# Reading a minibinder interface with ribosomal protein uL29c

The target is large ribosomal subunit protein uL29c from Bacillariophyta.

Target sequence: MSVPKFTDIISLSNVEISEAIIETENQLFNLRFKKATRQNFKSHEIKFSKRRLGQLKTLLTSRLENLEKKRN

Starting binder sequence: HNILDEGYSPEERAAIIKEYRKDIPEIGREKAEVDRLIIRVRDLLADSGKGSESDKAFLRMILPVYIREFNNAAFKINLLKALIQ

Folding the sequences together gives this model.
Amino acid sequence: MSVPKFTDIISLSNVEISEAIIETENQLFNLRFKKATRQNFKSHEIKFSKRRLGQLKTLLTSRLENLEKKRN
Amino acid sequence: HNILDEGYSPEERAAIIKEYRKDIPEIGREKAEVDRLIIRVRDLLADSGKGSESDKAFLRMILPVYIREFNNAAFKINLLKALIQ
Repeated sequence: MSVPKFTDIISLSNVEISEAIIETENQLFNLRFKKATRQNFKSHEIKFSKRRLGQLKTLLTSRLENLEKKRN
Repeated sequence: HNILDEGYSPEERAAIIKEYRKDIPEIGREKAEVDRLIIRVRDLLADSGKGSESDKAFLRMILPVYIREFNNAAFKINLLKALIQ
């Protein structure tokens, strides 16, 4: 898994963002469980999953803020 | 009756608690932020005389996302509180 780039997600639909948030949260929970139970995982996967989750939430909030500006 | 009693060893519980303890301040901040977002989305939906149908569809789509984020954050905080007791 390469370093998550914001440009990879900026064109996603709102449905795709919602689904990606859920999937990324599930992935992060599984990675933390693997770490806690000493299963195989790559150390950077937790960092990259946190970064992707932050990017997705930021994108969604940005779209909400743009909608608010349009209506004012 | 915390969720960590469901098949975790003492070492696994300690490791999981350590991970969440690192995140406690961040989880609390995230929960507060998403709570404000839920309020903002509900207010926009309640103002039904404004916005296109696509704007309303967007708001209806993201509201459950924010509610799920709030519940996930609250669950994680409650889990840690139960373990501290």

Every structure and outcome described here is a model's prediction, and none is an experimental measurement.

## Along the target's C-terminal helix

Round 1 tests D55F in the binder's second helix, where Asp55 rests against target Leu67 and forms a salt bridge with target Lys70. The mutation is predicted to diminish binding. No reliable arrangement of the complex emerges, so the new contacts are unknown, but losing the charge pair is a plausible cost.

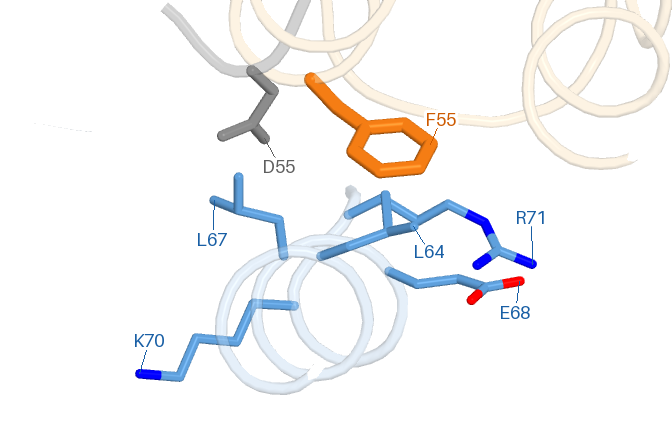
D55F beside target Leu67 and Lys70, with the old side chain in gray, the new one in orange and target residues in blue. Dashes in these pictures mark polar contacts in a single prediction; some don't hold up in repeat predictions, and the text doesn't count them.

Round 2 makes Y66V on the same helix, replacing a tyrosine that lies against target Leu60. The predicted effect is negative. The binder cannot be placed with confidence; perhaps the short, beta-branched valine reaches the target poorly or supports the helix less well.

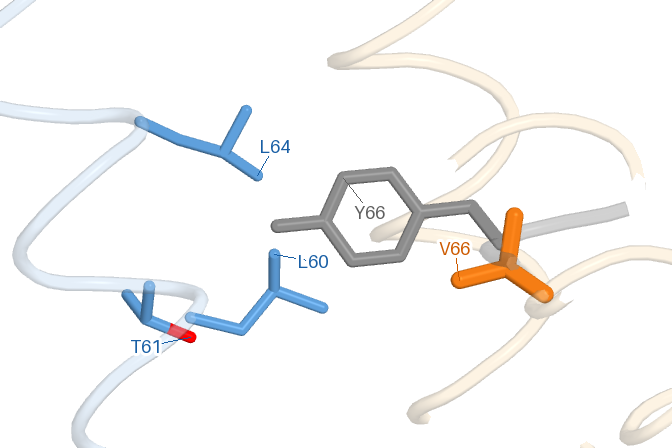
Y66V near target Leu60, Thr61 and Leu64.

In round 3, I62V trims binder Ile62, which touches target Leu60 and Leu64. This is predicted to be tolerated, with no clear gain, and the parent sequence stays unchanged. Valine keeps only the Leu60 contact, suggesting that reaching Leu64 from here adds little.

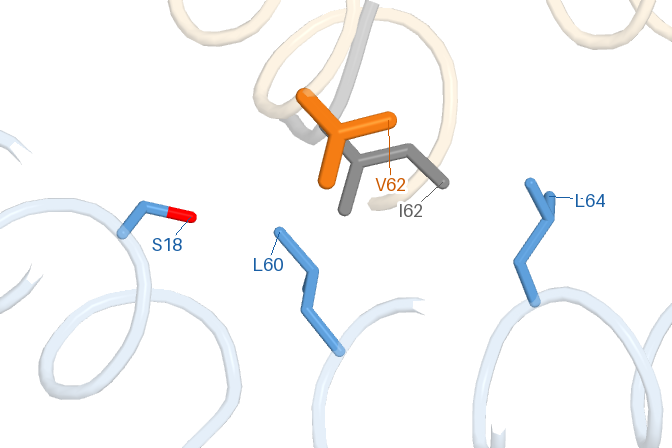
I62V with target Ser18, Leu60 and Leu64.

Round 4 brings L44Y to the binder's first helix. Leu44 meets target Glu68 and Arg71, with a backbone hydrogen bond to the latter. The calculation disfavors the mutation. It yields no dependable pose, so poor accommodation of the bulky ring is only a guess.

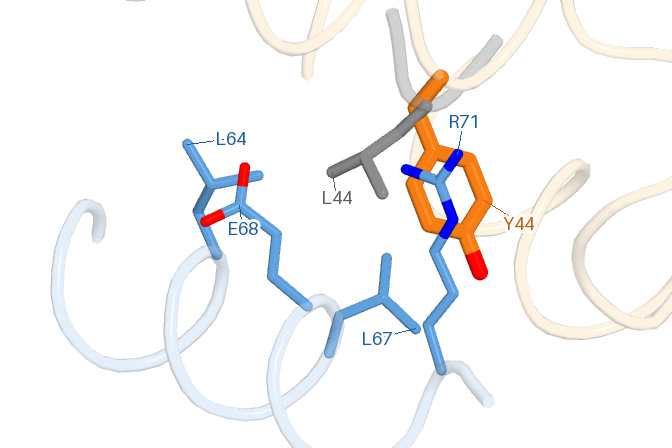
L44Y among target Leu64, Leu67, Glu68 and Arg71.

Round 5 tries Y66L, again replacing the tyrosine against target Leu60. It is predicted to boost binding greatly, and this variant becomes the parent sequence. Leucine keeps the Leu60 contact while the binder shifts. Binder Ile16 and Glu19 now engage target Arg38, and binder Tyr20 hydrogen-bonds to the backbone of target Ala36, although binder Phe58 leaves target Arg63 and Leu64. Leucine may offer reach that valine lacks without the bulk of tyrosine, letting the whole binder settle differently.

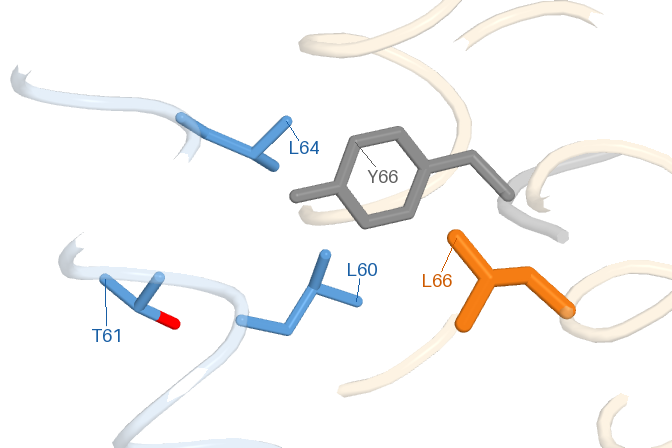
Y66L alongside target Leu60, Thr61 and Leu64.

Round 6 introduces L44M. In the new parent sequence, Leu44 nestles among target Leu64, Leu67, Glu68 and Arg71. The predicted effect is strongly negative. Methionine makes a backbone hydrogen bond to Arg71 but loses Leu67, and the binder moves, trading the contacts gained in round 5 for others at target Arg32 and Ala36. Taken with the tyrosine result, this suggests that the site suits leucine's compact, branched shape.

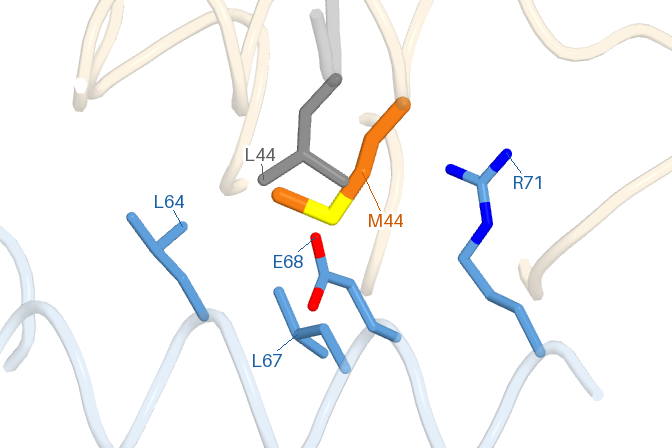
L44M with target Leu64, Leu67, Glu68 and Arg71.

Round 7 lengthens binder Val41, a neighbor of target Leu64, through V41M. This is predicted to be very damaging. Methionine also reaches target Leu60, but binder Leu37 loses its packing against target Lys57, as does binder Glu19 against target Lys35. The longer side chain may gain its local contact at the expense of the wider fit.

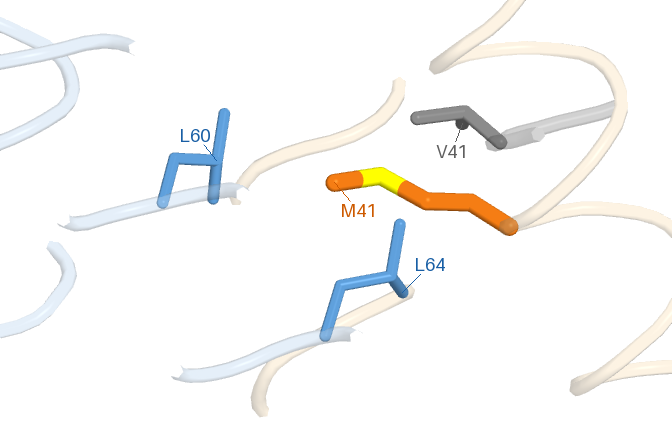
V41M next to target Leu60 and Leu64.

## Charged side chains across the interface

Round 8 tests R68Y in the second helix. Binder Arg68 forms a salt bridge with target Glu25 and a hydrogen bond with target Asn26. The mutation is strongly disfavored by the calculation. Tyrosine preserves the hydrogen bond but cannot supply the charge, and Glu25 now sits close to binder Glu69 and loses its packing with binder Asn72. Arginine probably helps offset the acidic groups gathered here.

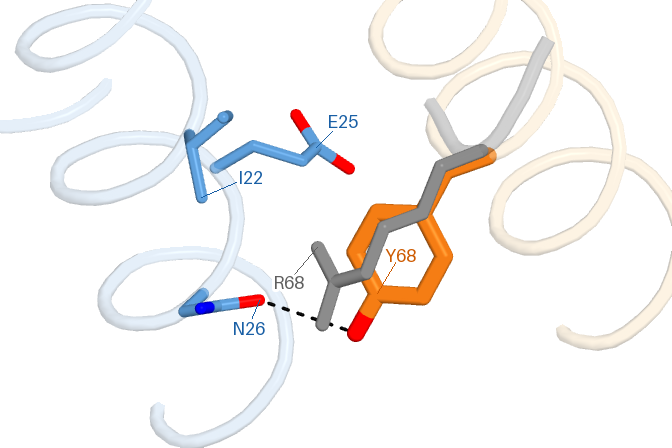
R68Y facing target Ile22, Glu25 and Asn26.

In round 9, E26D shortens a first-helix glutamate that pairs with target Arg32 and Lys50. It is predicted to diminish binding sharply. Aspartate holds only Lys50, and the salt bridges from binder Glu19 to target Arg38 and from binder Arg68 to target Glu25 also disappear. Since the charge is unchanged, reach is the likely issue.

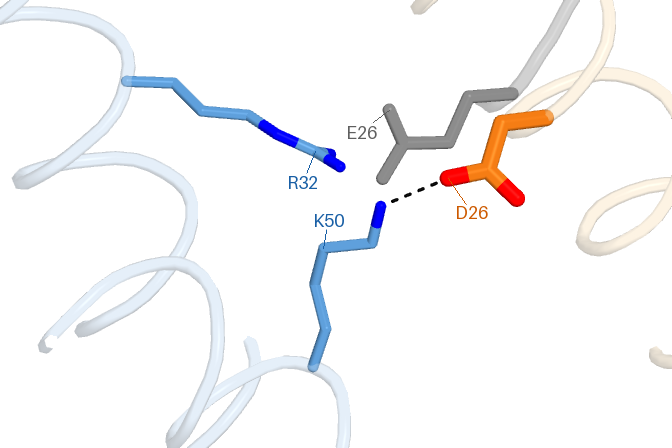
E26D with target Arg32 and Lys50.

Round 10 applies the same shortening to the second helix with E69D. Binder Glu69 lies against target Glu25 and Lys57, forming a salt bridge with the lysine. The predicted effect is large and negative. In a shifted pose, aspartate loses Lys57, touches target Ile22 and sits near the like charge of Glu25. The shorter acid appears to exchange attraction for repulsion.

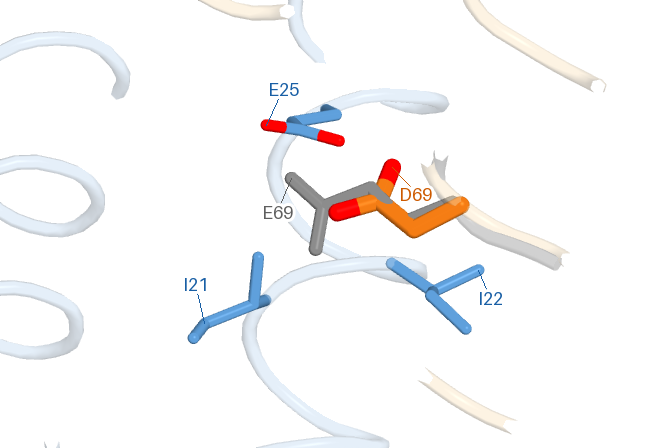
E69D near target Ile21, Ile22 and Glu25, with the old binder laid onto the new pose.

Round 11 makes D43S in the first helix, where Asp43 only grazes target Arg71. The predicted effect is neutral, and the mutation is not kept. Serine is similarly peripheral, while binder Asp47 gains a backbone hydrogen bond to Arg71. An acid this loosely engaged seems to contribute little.

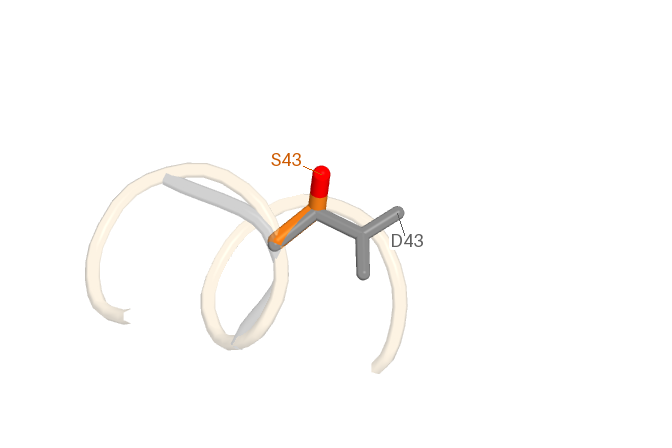
D43S, with no target residue close enough to be drawn.

## Around target Phe29 and Arg32

Round 12 introduces I27M at a first-helix position that leans on target Arg32. The calculation disfavors it heavily. Methionine adds a contact with target Phe29, but the binder shifts and, despite some new contacts elsewhere, loses its links to target Arg38 and its hydrogen bond to target Ala36. As at position 41, extra reach may disturb how the rest of the binder sits.

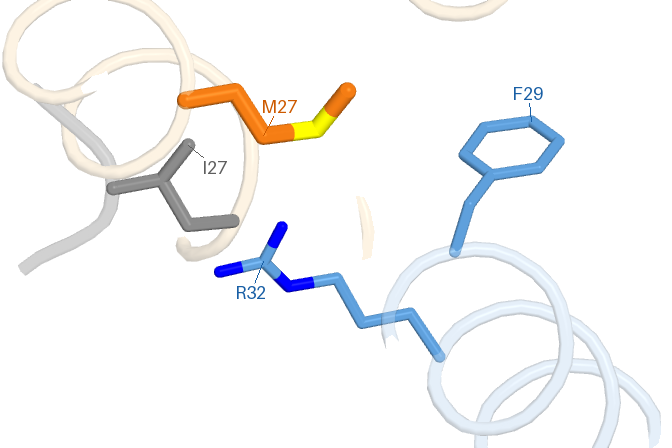
I27M beside target Phe29 and Arg32.

Round 13 tests E26Q, replacing the acid that bridges target Arg32 and Lys50 with an amide of similar length. This is predicted to be highly damaging. Glutamine finds no lasting partner, and binder contacts with target Lys35 and Arg38 are lost as well. Together with the aspartate variant, this implies that position 26 needs both length and negative charge.

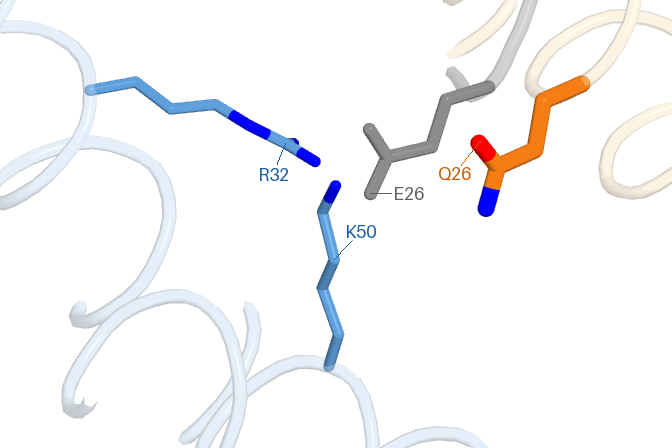
E26Q with target Arg32 and Lys50.

In round 14, K76L replaces a second-helix lysine that lies against target Phe29 and Arg32. The mutation is predicted to be advantageous and joins Y66L in the parent sequence. Leucine touches the same residues, so the likely explanation is chemical: it offers a nonpolar surface to the aromatic ring and removes a positive charge beside the arginine.

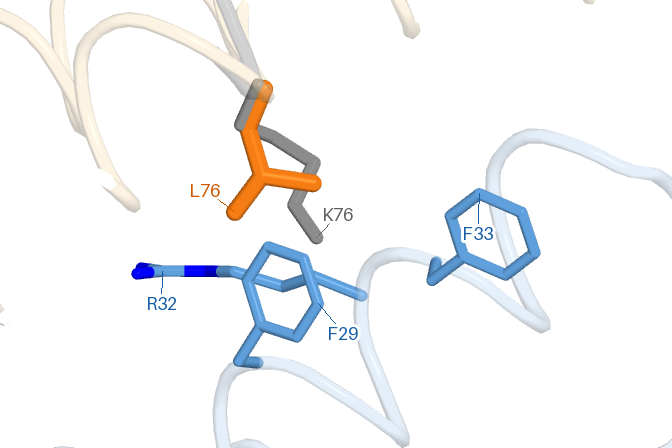
K76L near target Phe29, Arg32 and Phe33.

## The binder's N-terminal loop and first helix

Round 15 places E6F in the binder's opening loop, where Glu6 has no persistent contact with the target. It is predicted to be tolerated without clear benefit and is not carried forward. Binder Leu4 and Tyr20 pick up contacts with target Arg38, but the phenylalanine finds no stable partner, which may be why its hydrophobic surface adds nothing evident.

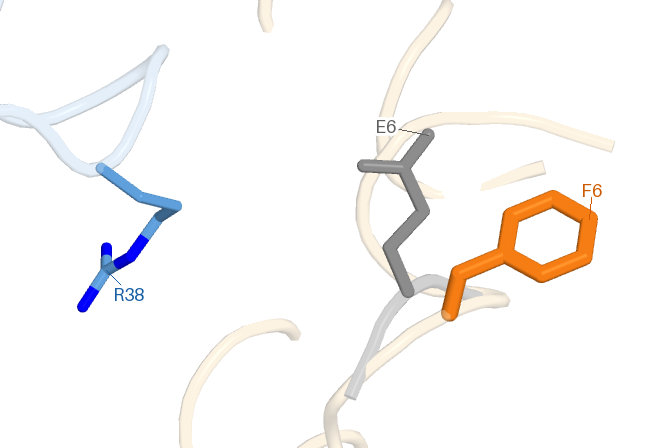
E6F shown with target Arg38.

Round 16 makes P25A in the first helix, at a proline with no sustained target contact. The calculation neither favors nor disfavors it, so proline stays. Alanine does not engage the target either. It usually suits a helix better than proline does, but no such benefit shows here.

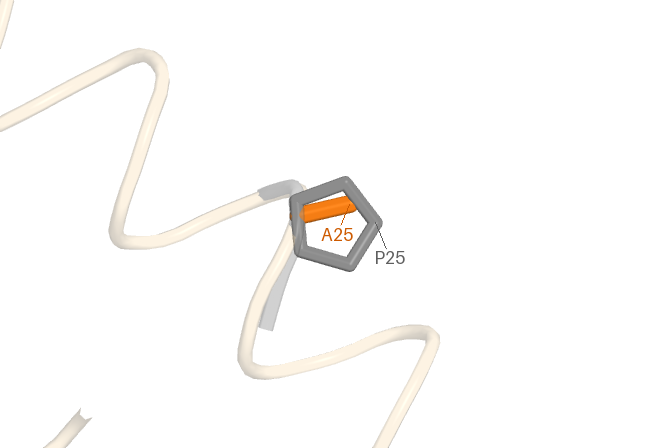
P25A, with no target residue near enough to appear.

Round 17 tries E6T at the loop's unengaged glutamate. Predicted binding is essentially unchanged, and the parent sequence is retained. Threonine makes no consistent contact, although binder Leu4 and Tyr20 again meet target Arg38 and binder Glu26 settles against target Lys50. The similar results for phenylalanine and threonine suggest that position 6 is permissive.

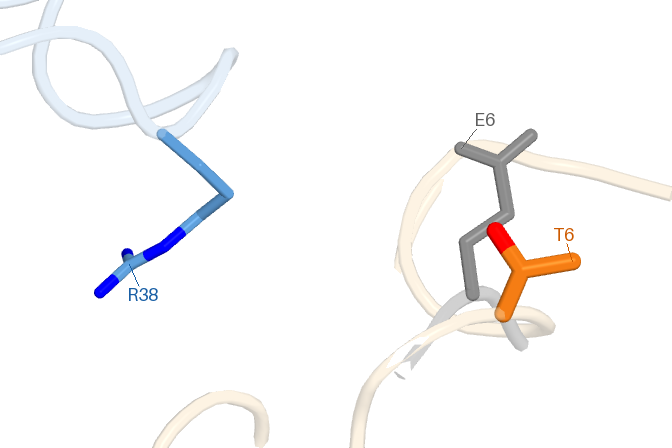
E6T shown with target Arg38.

## The interface as a whole

The best design carries Y66L and K76L, and the calculation favors it greatly over the start.

Final binder sequence: HNILDEGYSPEERAAIIKEYRKDIPEIGREKAEVDRLIIRVRDLLADSGKGSESDKAFLRMILPVLIREFNNAAFLINLLKALIQ

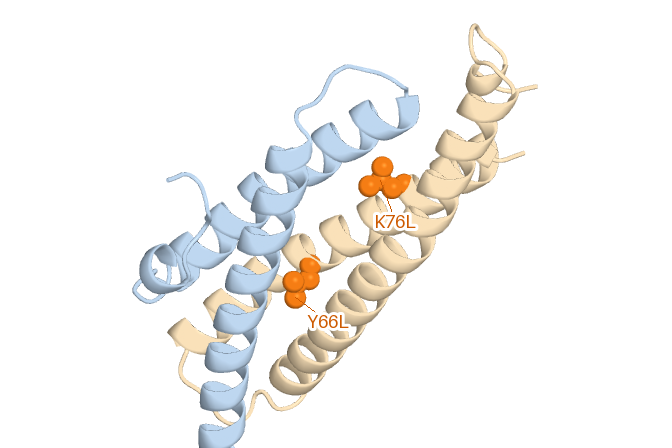
The final complex, with the target in pale blue, the binder in pale orange and the side chains changed by Y66L and K76L as orange spheres.

The predictions favor closely fitted aliphatic side chains against target Leu60, Leu64 and Leu67. Among the residues tried, that means leucine at binder positions 44 and 66, valine at 41, and isoleucine or valine at 62. Near target Phe29 and Arg32, they favor binder Leu76 and Ile27. Binder Phe75, Leu79, Leu80 and Leu83 extend the modelled nonpolar surface toward target Phe33 and Ala36, though no round tests them.

The predictions also favor complementary charges with enough length to reach their partners. Binder Glu26 pairs with target Arg32 and Lys50, binder Arg68 with target Glu25, binder Glu69 with target Lys57, and binder Asp55 with target Lys70. By contrast, binder positions 6, 25 and 43 tolerate the replacements tried.

What the calculations advise against is shortening or neutralizing those paired charges as tested here, placing lysine at binder position 76, using tyrosine at 44 or 66 or valine at 66, and substituting methionine at 27, 41 or 44. For this target, an added local contact appears to be worth less than a side chain that preserves the fit of both binder helices.